Scientist: The target is a bacterial HD domain protein: MLSYNEQFQIALELAVEKHKNQTDKAGNPYILHPLHVMENVNSKEGKIVAILHDIIEDTDVTEDYLLKIGLSKRIVDAVVALTRSKDMDYQEYIKNLSSNPLAKEVKLADLEHNMDLKRLPTLEEKDLDRNRKYQIAYHYLINNK

The starting minibinder is: MTEEEEKEEKLFKKLLEFLEERFQEYEKKKREGKTSDEEDEEFKLFAKAFLRVFKKELEKNPKFPEPAEQVKKFEELIKN

Co-folded model of the target and the binder:
């Protein structure tokens, strides 16, 4: 079984490689988002989960691959819980992940980052609609401890 | 360089800028005595991880700007 430090190294290398050509809406490297989320997560395993939280959703990486490279089942299960299929209702997705403590910790940090409207270069009506969705999700998670 | 290579280089530079900011913030906290031993060890792990990432990326794309200053600072941090 890999040590925490080995898992952190593998997770970071994988995330940087898989996100390296992806950008956010402002044209910044997408990898910066997982790194920001990681910075606002307290648990050690949660930091690894934060680095990887979009990797199944946004890249060709699979659950089986994450297990194969040596990440713990606890970490991989949390990454899977944080992965939303396109057809899944967002509030149902939030409800489902809330039973996983690592996924919940990471999603709270993710929502705090995404709800910061000051990061956006401009504000459109769709940005406000998305923020309302995030606020509902955030308050659901903090109230269902 | 191709448009794709130019995009990769631009994204790499922005990642370097992010890391430089984090190093400067950590260095300031450490000088002020505001970091715990655990925070120091976490930052060493972070630095070691990115040093390995930088070396792999530069091997693939030797024309990218070398992060020599940040690499030196990270190497010093890892040594203690």
């Amino acid at each position: 079984m890999l040590s925490y430090n080995e898992q952190f190294q593998i997770a970071l290398e994988l995330a940087v490689e898989k996100h390296k050509n992806q950008t956010d809406k402002a044209g910044n490297p997408y990898i910066l988002h997982p790194l920001h989320v990681m910075e606002n997560v307290n648990s050690k395993e949660g930091k690894i989960v934060a680095i990887l939280h979009d990797i199944i959703e946004d890249t060709d990486v699979t659950e089986d691959y994450l297990l194969k490279i040596g990440l713990s089942k606890r970490i991989v299960d949390a990454v899977v819980a944080l992965t939303r299929s396109k057809d899944m209702d967002y509030q149902e997705y939030i409800k489902n992940l809330s039973s996983n403590p690592l996924a919940k910790e990471v999603k709270l940090a993710d929502l705090e980052h995404n709800m910061d409207l000051k990061r956006l270069p401009t504000l459109e009506e769709k940005d406000l609609d998305r923020n309302r969705k995030y606020q509902i999700a955030y308050h659901y998670l903090i109230n269902n401890k | 360089m191709t448009e794709e290579e130019e995009k990769e280089e631009k994204l790499f530079k922005k990642l370097l800028e992010f890391l430089e900011e984090r190093f400067q913030e950590y260095e300031k906290k450490k000088r002020e005595g505001k970091t715990s031993d655990e925070e120091d060890e976490e930052f060493k792990l972070f630095a070691k991880a990115f040093l390995r990432v930088f070396k792999k990326e530069l091997e693939k794309n030797p024309k990218f700007p070398e992060p020599a200053e940040q690499v030196k600072k990270f190497e010093e941090l890892i040594k203690n």

Every structure here, and every verdict on whether binding rises, falls or holds, is computed rather than measured.

The first candidate makes the replacement V53G in the binder's second helix, where valine rests against target E13 and V16. Tighter or looser binding?

Colleague: Far looser, by prediction. Glycine keeps no steady contact, and binder K7 loses its hydrogen bond to the target N21 backbone. Lost packing and a more flexible helix may both be costly in this setting. The starting design remains the template, meaning the best design so far.

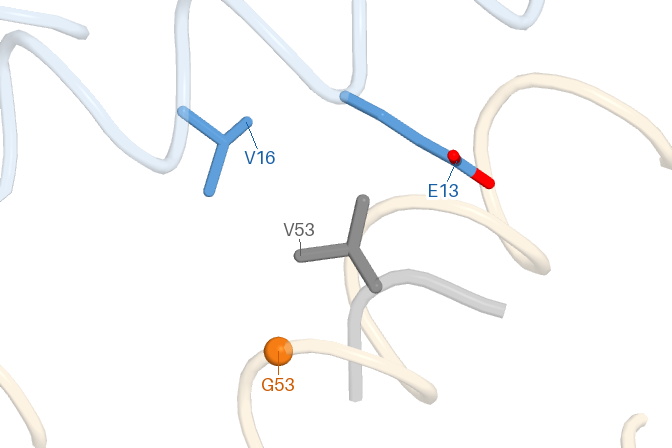
V53G beside target E13 and V16, with the old side chain gray, the new one orange and target residues blue. Each close-up shows one of several predicted models, with close polar atoms joined by dashes; the text follows the consensus of the predictions, so the two can differ.

Scientist: In the first helix, binder L11 lies against target loop residues N21, T23 and P29. Say whether L11I raises binding.

Colleague: It doesn't; predicted binding falls. Isoleucine touches the same residues, but the binder loses K7's bond to target N21 and K60's salt bridge to target E17. Branching nearer the backbone may shift the helix. The template stays.

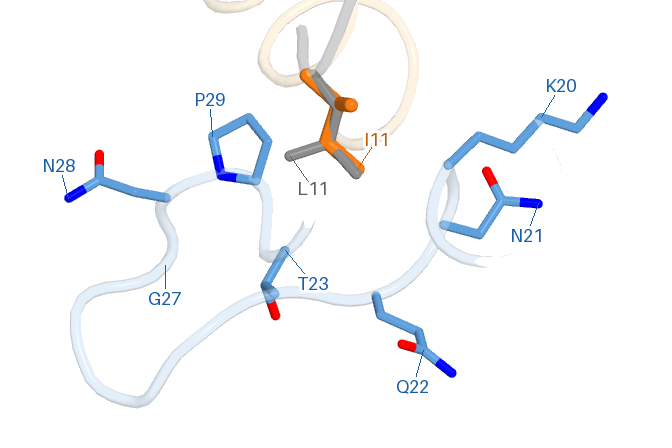
L11I near target N21, T23 and P29.

Scientist: Consider K14S with K56Y. Binder K14 hydrogen-bonds to target N28 and touches P29, while binder K56 pairs with target E13. Does this raise, lower or preserve binding?

Colleague: Preserves it in the model, so the template is unchanged. Serine touches target P29 and L32, and tyrosine finds no steady partner. A new hydrogen bond from binder K10 to the target G27 backbone may offset the losses.

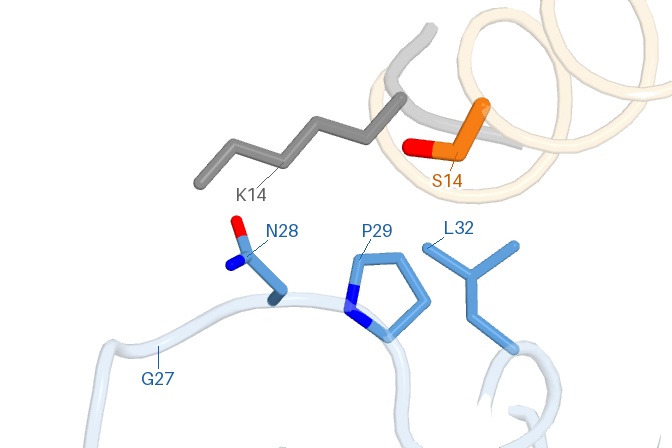
K14S near target N28, P29 and L32.

Scientist: Binder L11 meets the target loop, L45 covers target Y4, N5 and F8, and F50 meets target L12 and L35. Does a candidate with L11F, L45K and F50M bind more tightly or more loosely than the template?

Colleague: Much more loosely, as computed, and it is dropped. F11 reaches target V16, K20, P29 and I31, but K45 keeps only target N5 and M50 only target L12. Uncovering hydrophobic surface is a plausible cause, though no replacement is tested alone.

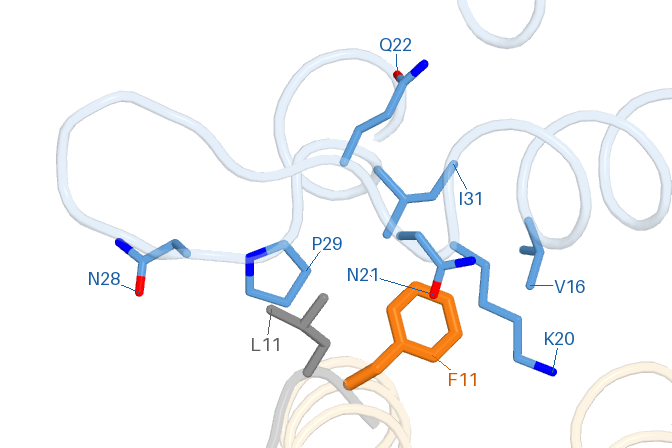
L11F among target V16, K20, P29 and I31.

Scientist: Are F18Y, R52Q and K60R likely to hurt? Binder F18 sits on target L32, L35 and H36; R52 touches target Q9 and pairs with E13; K60 pairs with target E17.

Colleague: No, the predicted interaction stays about the same, and so does the template's standing. Tyrosine keeps the ring contacts and adds a hydrogen bond to target E39, arginine retains the salt bridge, and glutamine touches only target Q9. Gains and losses may cancel.

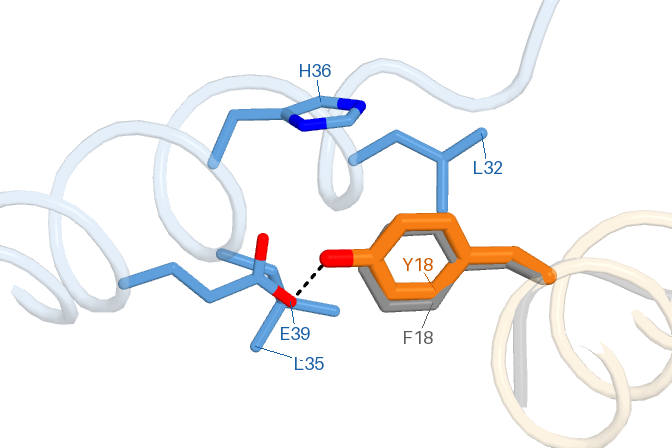
F18Y with target L32, L35, H36 and E39.

Scientist: Binder E42, in the second helix, just grazes target K47. Tighter or looser after E42R?

Colleague: Far looser in the prediction, so E42 stays. Arginine reaches target F8 and K47, putting two positive charges together. That repulsion may unsettle the binder, whose F18 loses target H36 and whose L45 loses target Y4.

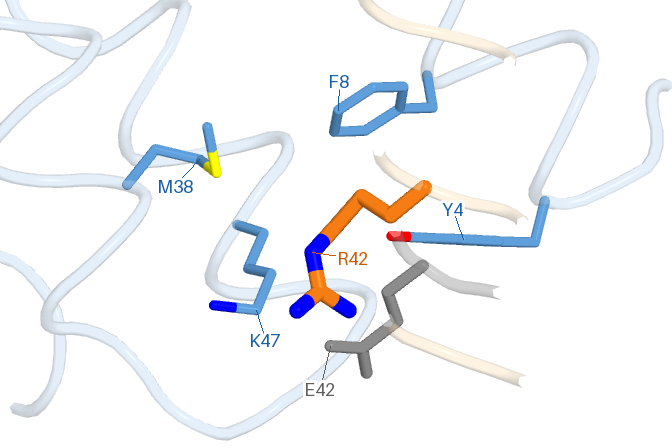
E42R near target F8 and K47.

Scientist: Binder L15 lightly brushes target V16, P29, I31, L32 and L35, and F50 contacts target L12 and L35. Say whether L15V with F50L raises binding.

Colleague: It doesn't; modelled binding is flat, and neither is kept. Valine meets target P29, leucine retains target L12, and binder F46 gains target F8. The smaller hydrophobic pair seems to be accommodated by repacking.

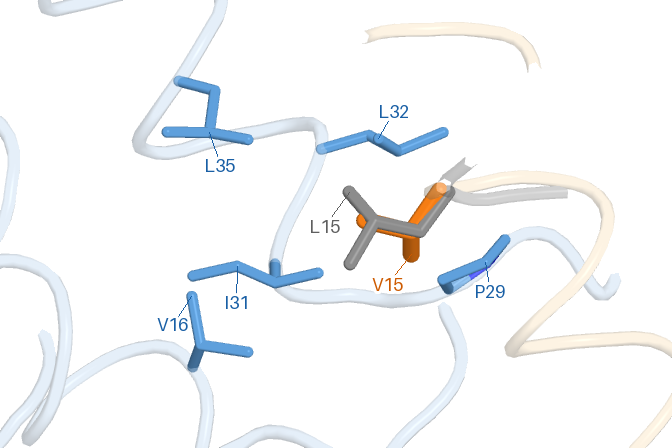
L15V among target V16, P29, I31, L32 and L35.

Scientist: Consider K14N, F46G and A49Y. Binder K14 engages target N28 and P29, F46 touches target M38, and A49 sits on target F8 with a backbone hydrogen bond to Q9. Is binding raised, lowered or preserved?

Colleague: Lowered sharply, by prediction, so the template stands. The binder cannot be placed reliably, leaving no contacts to interpret. Removing an aromatic side chain while crowding alanine's site could be responsible.

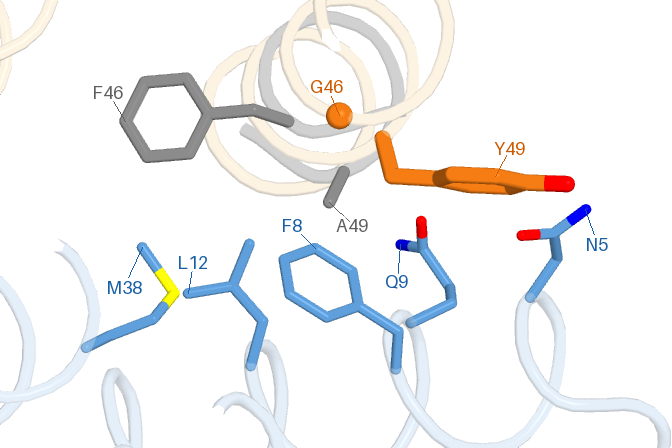
A49Y and F46G with target F8, Q9, L12 and M38.

Scientist: Binder L15 has only those glancing contacts. Does L15A bind more tightly or more loosely than the template?

Colleague: Much more loosely in the model, and it is discarded. Alanine only skims target P29, while binder K7, L45 and A49 lose contacts with target N21, Y4 and F8, respectively. Position 15 may need some bulk to support the arrangement of the helices.

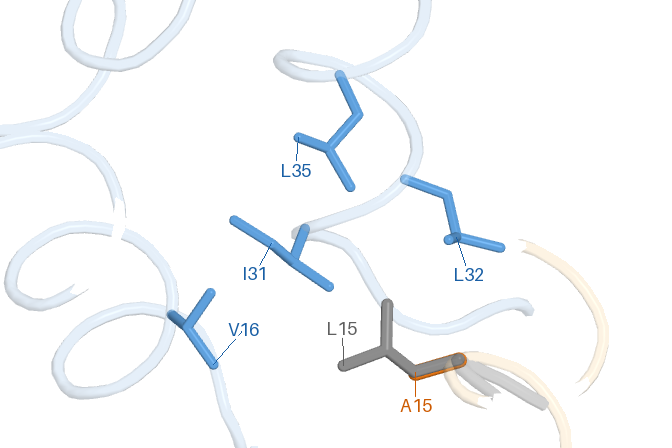
L15A near target V16, I31, L32 and L35.

Scientist: Is A49I with F50K likely to hurt? The alanine adjoins target F8 and Q9, and the phenylalanine covers target L12 and L35.

Colleague: Yes, it is predicted to hurt badly, and neither carries forward. No dependable bound arrangement emerges. Lysine would bring charge to a hydrophobic patch, and isoleucine may be too bulky, but their effects cannot be separated.

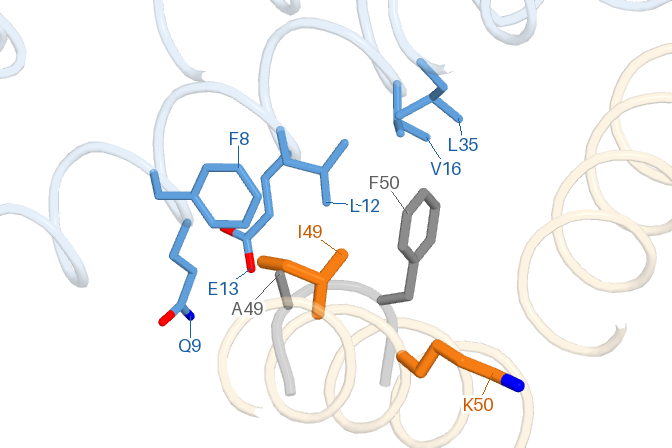
A49I and F50K with target F8, Q9, L12 and L35.

Scientist: Tighter or looser after A49S, at that same site beside target F8 and Q9?

Colleague: Tighter, as computed, and this becomes the template. Serine fits against both residues, probably because it stays small while offering a polar group to the glutamine. Shifts elsewhere may contribute: binder K10 bonds to the target G27 backbone, F18 gains target E39, and L11 moves from target N21 and T23 to K20.

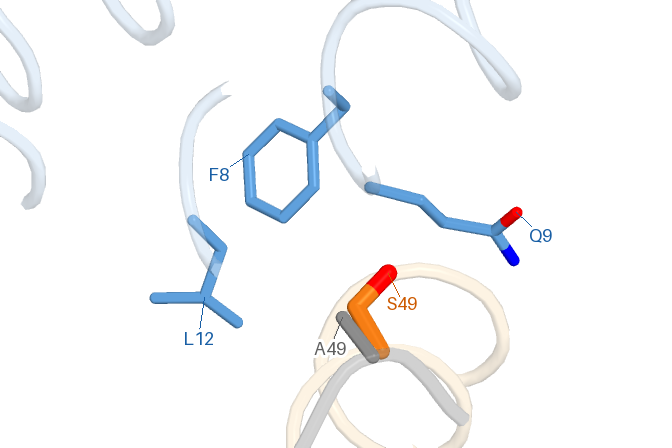
A49S beside target F8, Q9 and L12.

Scientist: Say whether K10S, R22A and L45F raise binding. Binder K10 has that backbone bond, R22 forms a salt bridge with target E39, and L45 covers target Y4, N5 and F8.

Colleague: They don't; they lower predicted binding, and the template holds. Serine loses the bond, alanine loses the salt bridge, and phenylalanine keeps target N5 and F8 but misses Y4. Any of these losses could matter.

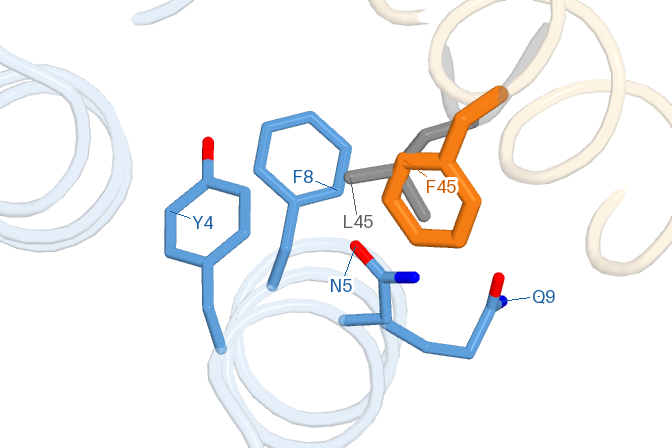
L45F against target Y4, N5 and F8.

Scientist: Consider E8L with L11N. Binder E8 has no steady partner in this template, and L11 touches target K20 and P29. Does the pair raise, lower or preserve binding?

Colleague: Preserves it, by prediction, and it is not adopted. L8 lies against target K20 and N21, while N11 keeps target P29 and hydrogen-bonds to the K20 backbone. These gains may balance the loss of binder K10's bond to target G27.

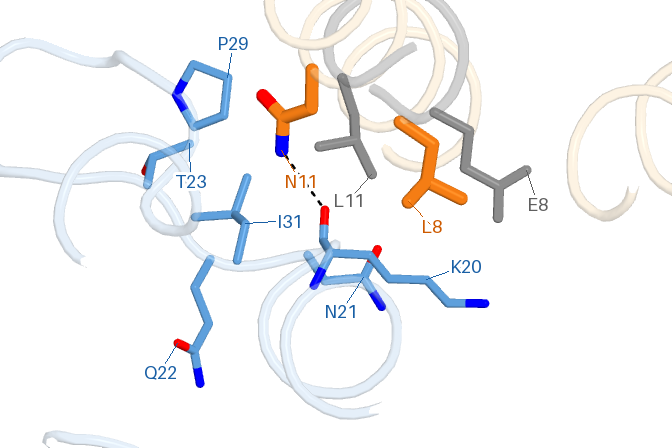
L11N and E8L near target K20, N21 and P29.

Scientist: Binder F50 covers target L12 and L35, while R52 bonds to target Q9 and pairs with E13. Does F50L with R52S bind more tightly or more loosely?

Colleague: Neither; it is expected to bind about as well, leaving the template in place. Leucine retains target L12, and serine hydrogen-bonds to target E13. That salt bridge appears dispensable here.

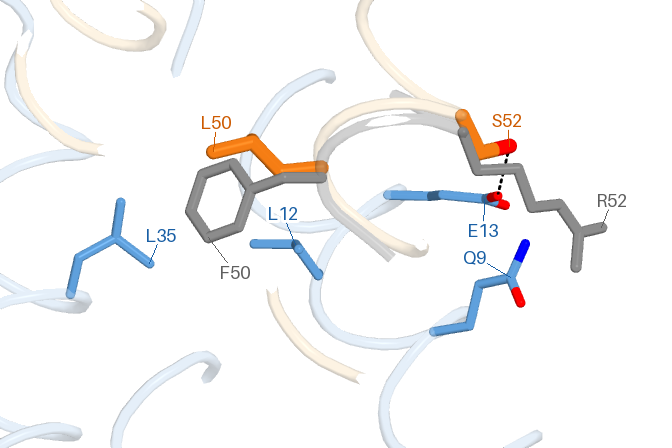
R52S and F50L with target Q9, L12, E13 and L35.

Scientist: Are L11F, K14R and F50Q likely to hurt? Binder L11 touches target K20 and P29, K14 touches target P29 and L32, and F50 meets the target's L12 and L35.

Colleague: Yes, severely in the prediction, so all are dropped. F11 adds target V16 and I31, R14 bonds to target N28, and Q50 keeps only target L12. A polar amide may suit that patch poorly, but L11F also appears in an earlier steep decline and remains a suspect.

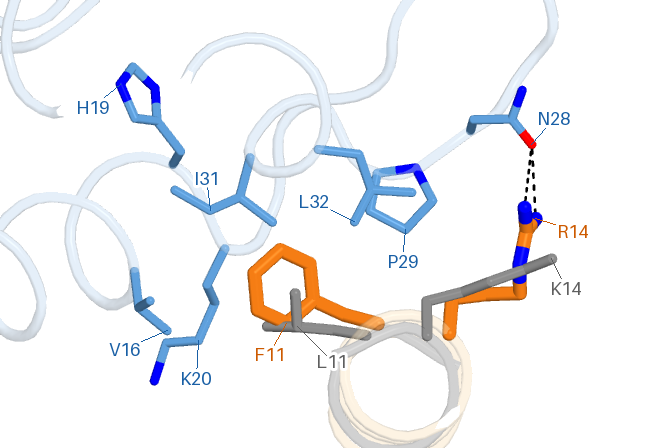
L11F and K14R near target V16, K20, N28, P29 and I31.

Scientist: Binder L15 now touches target V16, F50 still covers target L12 and L35, and F54 has no steady target contact. Tighter or looser after L15T, F50L and F54I?

Colleague: Tighter in the model, and all three join the template. T15 grazes target I31 and L32, L50 holds target L12, and I54 still lacks a partner. Binder F46 gains target F8, and E57 forms a salt bridge with target K20. Smaller side chains may let the helices settle differently, though no single replacement earns the credit.

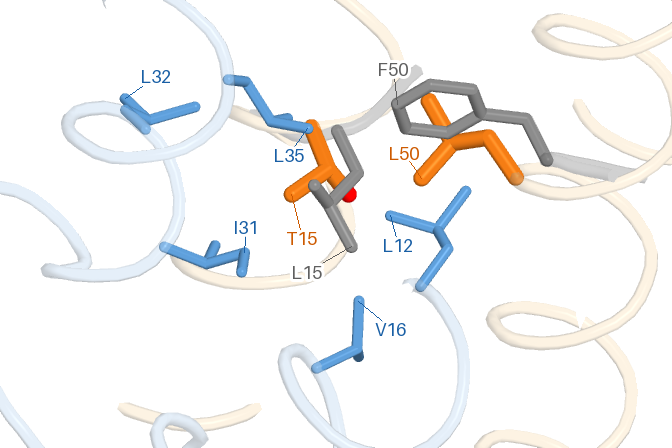
L15T and F50L with target L12, V16, I31, L32 and L35.

Scientist: Say whether L11N with V53G raises binding. The leucine rests on target K20 and P29, the valine on target E13 and V16.

Colleague: It does, as computed, and both enter the template. Asparagine hydrogen-bonds to the backbone of target K20 and Q22 while keeping P29, and binder E8 gains a salt bridge with target K20. Glycine hardly reaches its neighbours. Since V53G alone does so poorly in the starting design, the new loop bonds or the repacked template may compensate.

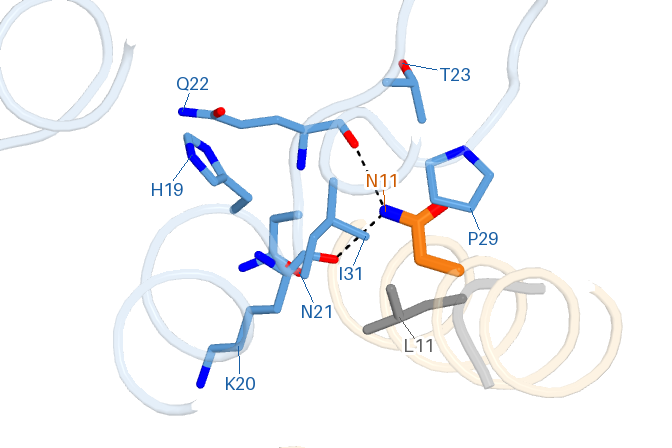
L11N beside target K20, Q22 and P29.

Scientist: Consider R22M with K60L. The old residues form salt bridges with target E39 and E17, respectively. Is binding raised, lowered or preserved?

Colleague: Greatly lowered, by prediction, so both charged residues stay. The model gives no trustworthy placement. Neither new side chain can form a salt bridge, so the binder may lose anchors at opposite edges of the interface.

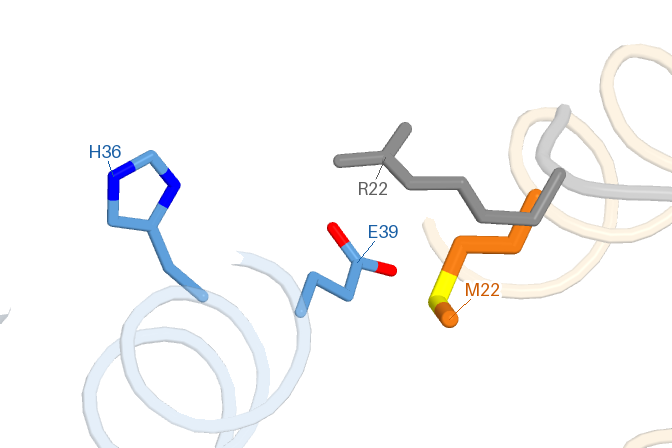
R22M near target H36 and E39.

Scientist: Binder D37 has no steady contact, E42 grazes target K47, and R52 engages target Q9 and E13. Does a candidate with D37K, E42F and R52S bind more tightly or more loosely?

Colleague: Neither; predicted binding is similar, and the template stays. K37 finds no partner, F42 lies against target F8, M38 and K47, and S52 hydrogen-bonds to target Q9 and E13. The added packing may offset the lost salt bridge.

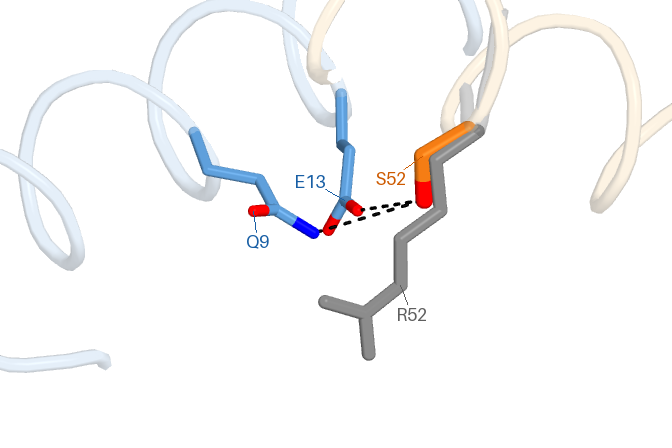
R52S beside target Q9 and E13.

Scientist: Which design is best overall?

Colleague: The one carrying L11N, L15T, A49S, F50L, V53G and F54I. It is predicted to bind far better than the start, with a confidently modelled interface: MTEEEEKEEKNFKKTLEFLEERFQEYEKKKREGKTSDEEDEEFKLFAKSLLRGIKKELEKNPKFPEPAEQVKKFEELIKN

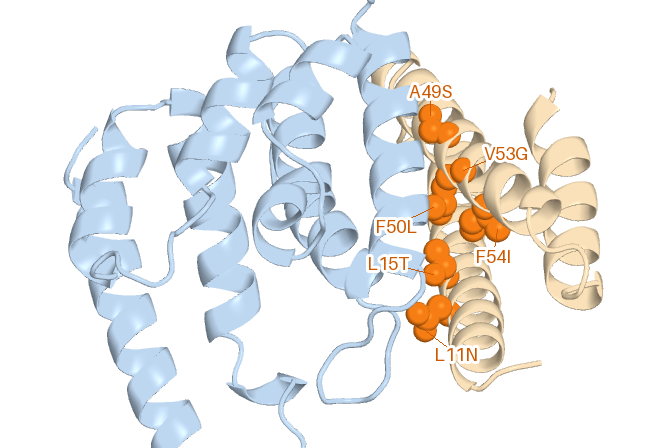
The final complex, with the target pale blue, the binder pale orange and side chains that differ from the start as orange spheres.

Scientist: What does this target want from a binder?

Colleague: The predictions favor a hydrophobic centre with polar edges. An aromatic ring at binder 18 covers target L32, L35 and H36, while binder L45, F46 and L50 together cover target Y4, F8, L12, L35 and M38. Position 49 favors a small side chain, and serine there is the only isolated improvement. At the edges, binder N11 bonds to the backbone of target K20 and Q22. Binder R22, K56 and K60 pair with target E39, E13 and E17, and binder E8 and E57 pair with target K20. Binder positions 14, 52 and 56 appear more tolerant of change.

The predictions disfavor arginine at binder 42, alanine at 15 and isoleucine at 11. From combined replacements, and so less certainly, they also disfavor bulk at 49, phenylalanine at 11, glycine at 46, lysine or glutamine at 50, and removing the charges at 22 and 60. Glycine at 53 is favored only in the company of N11 on the repacked template, so it should not be copied on its own.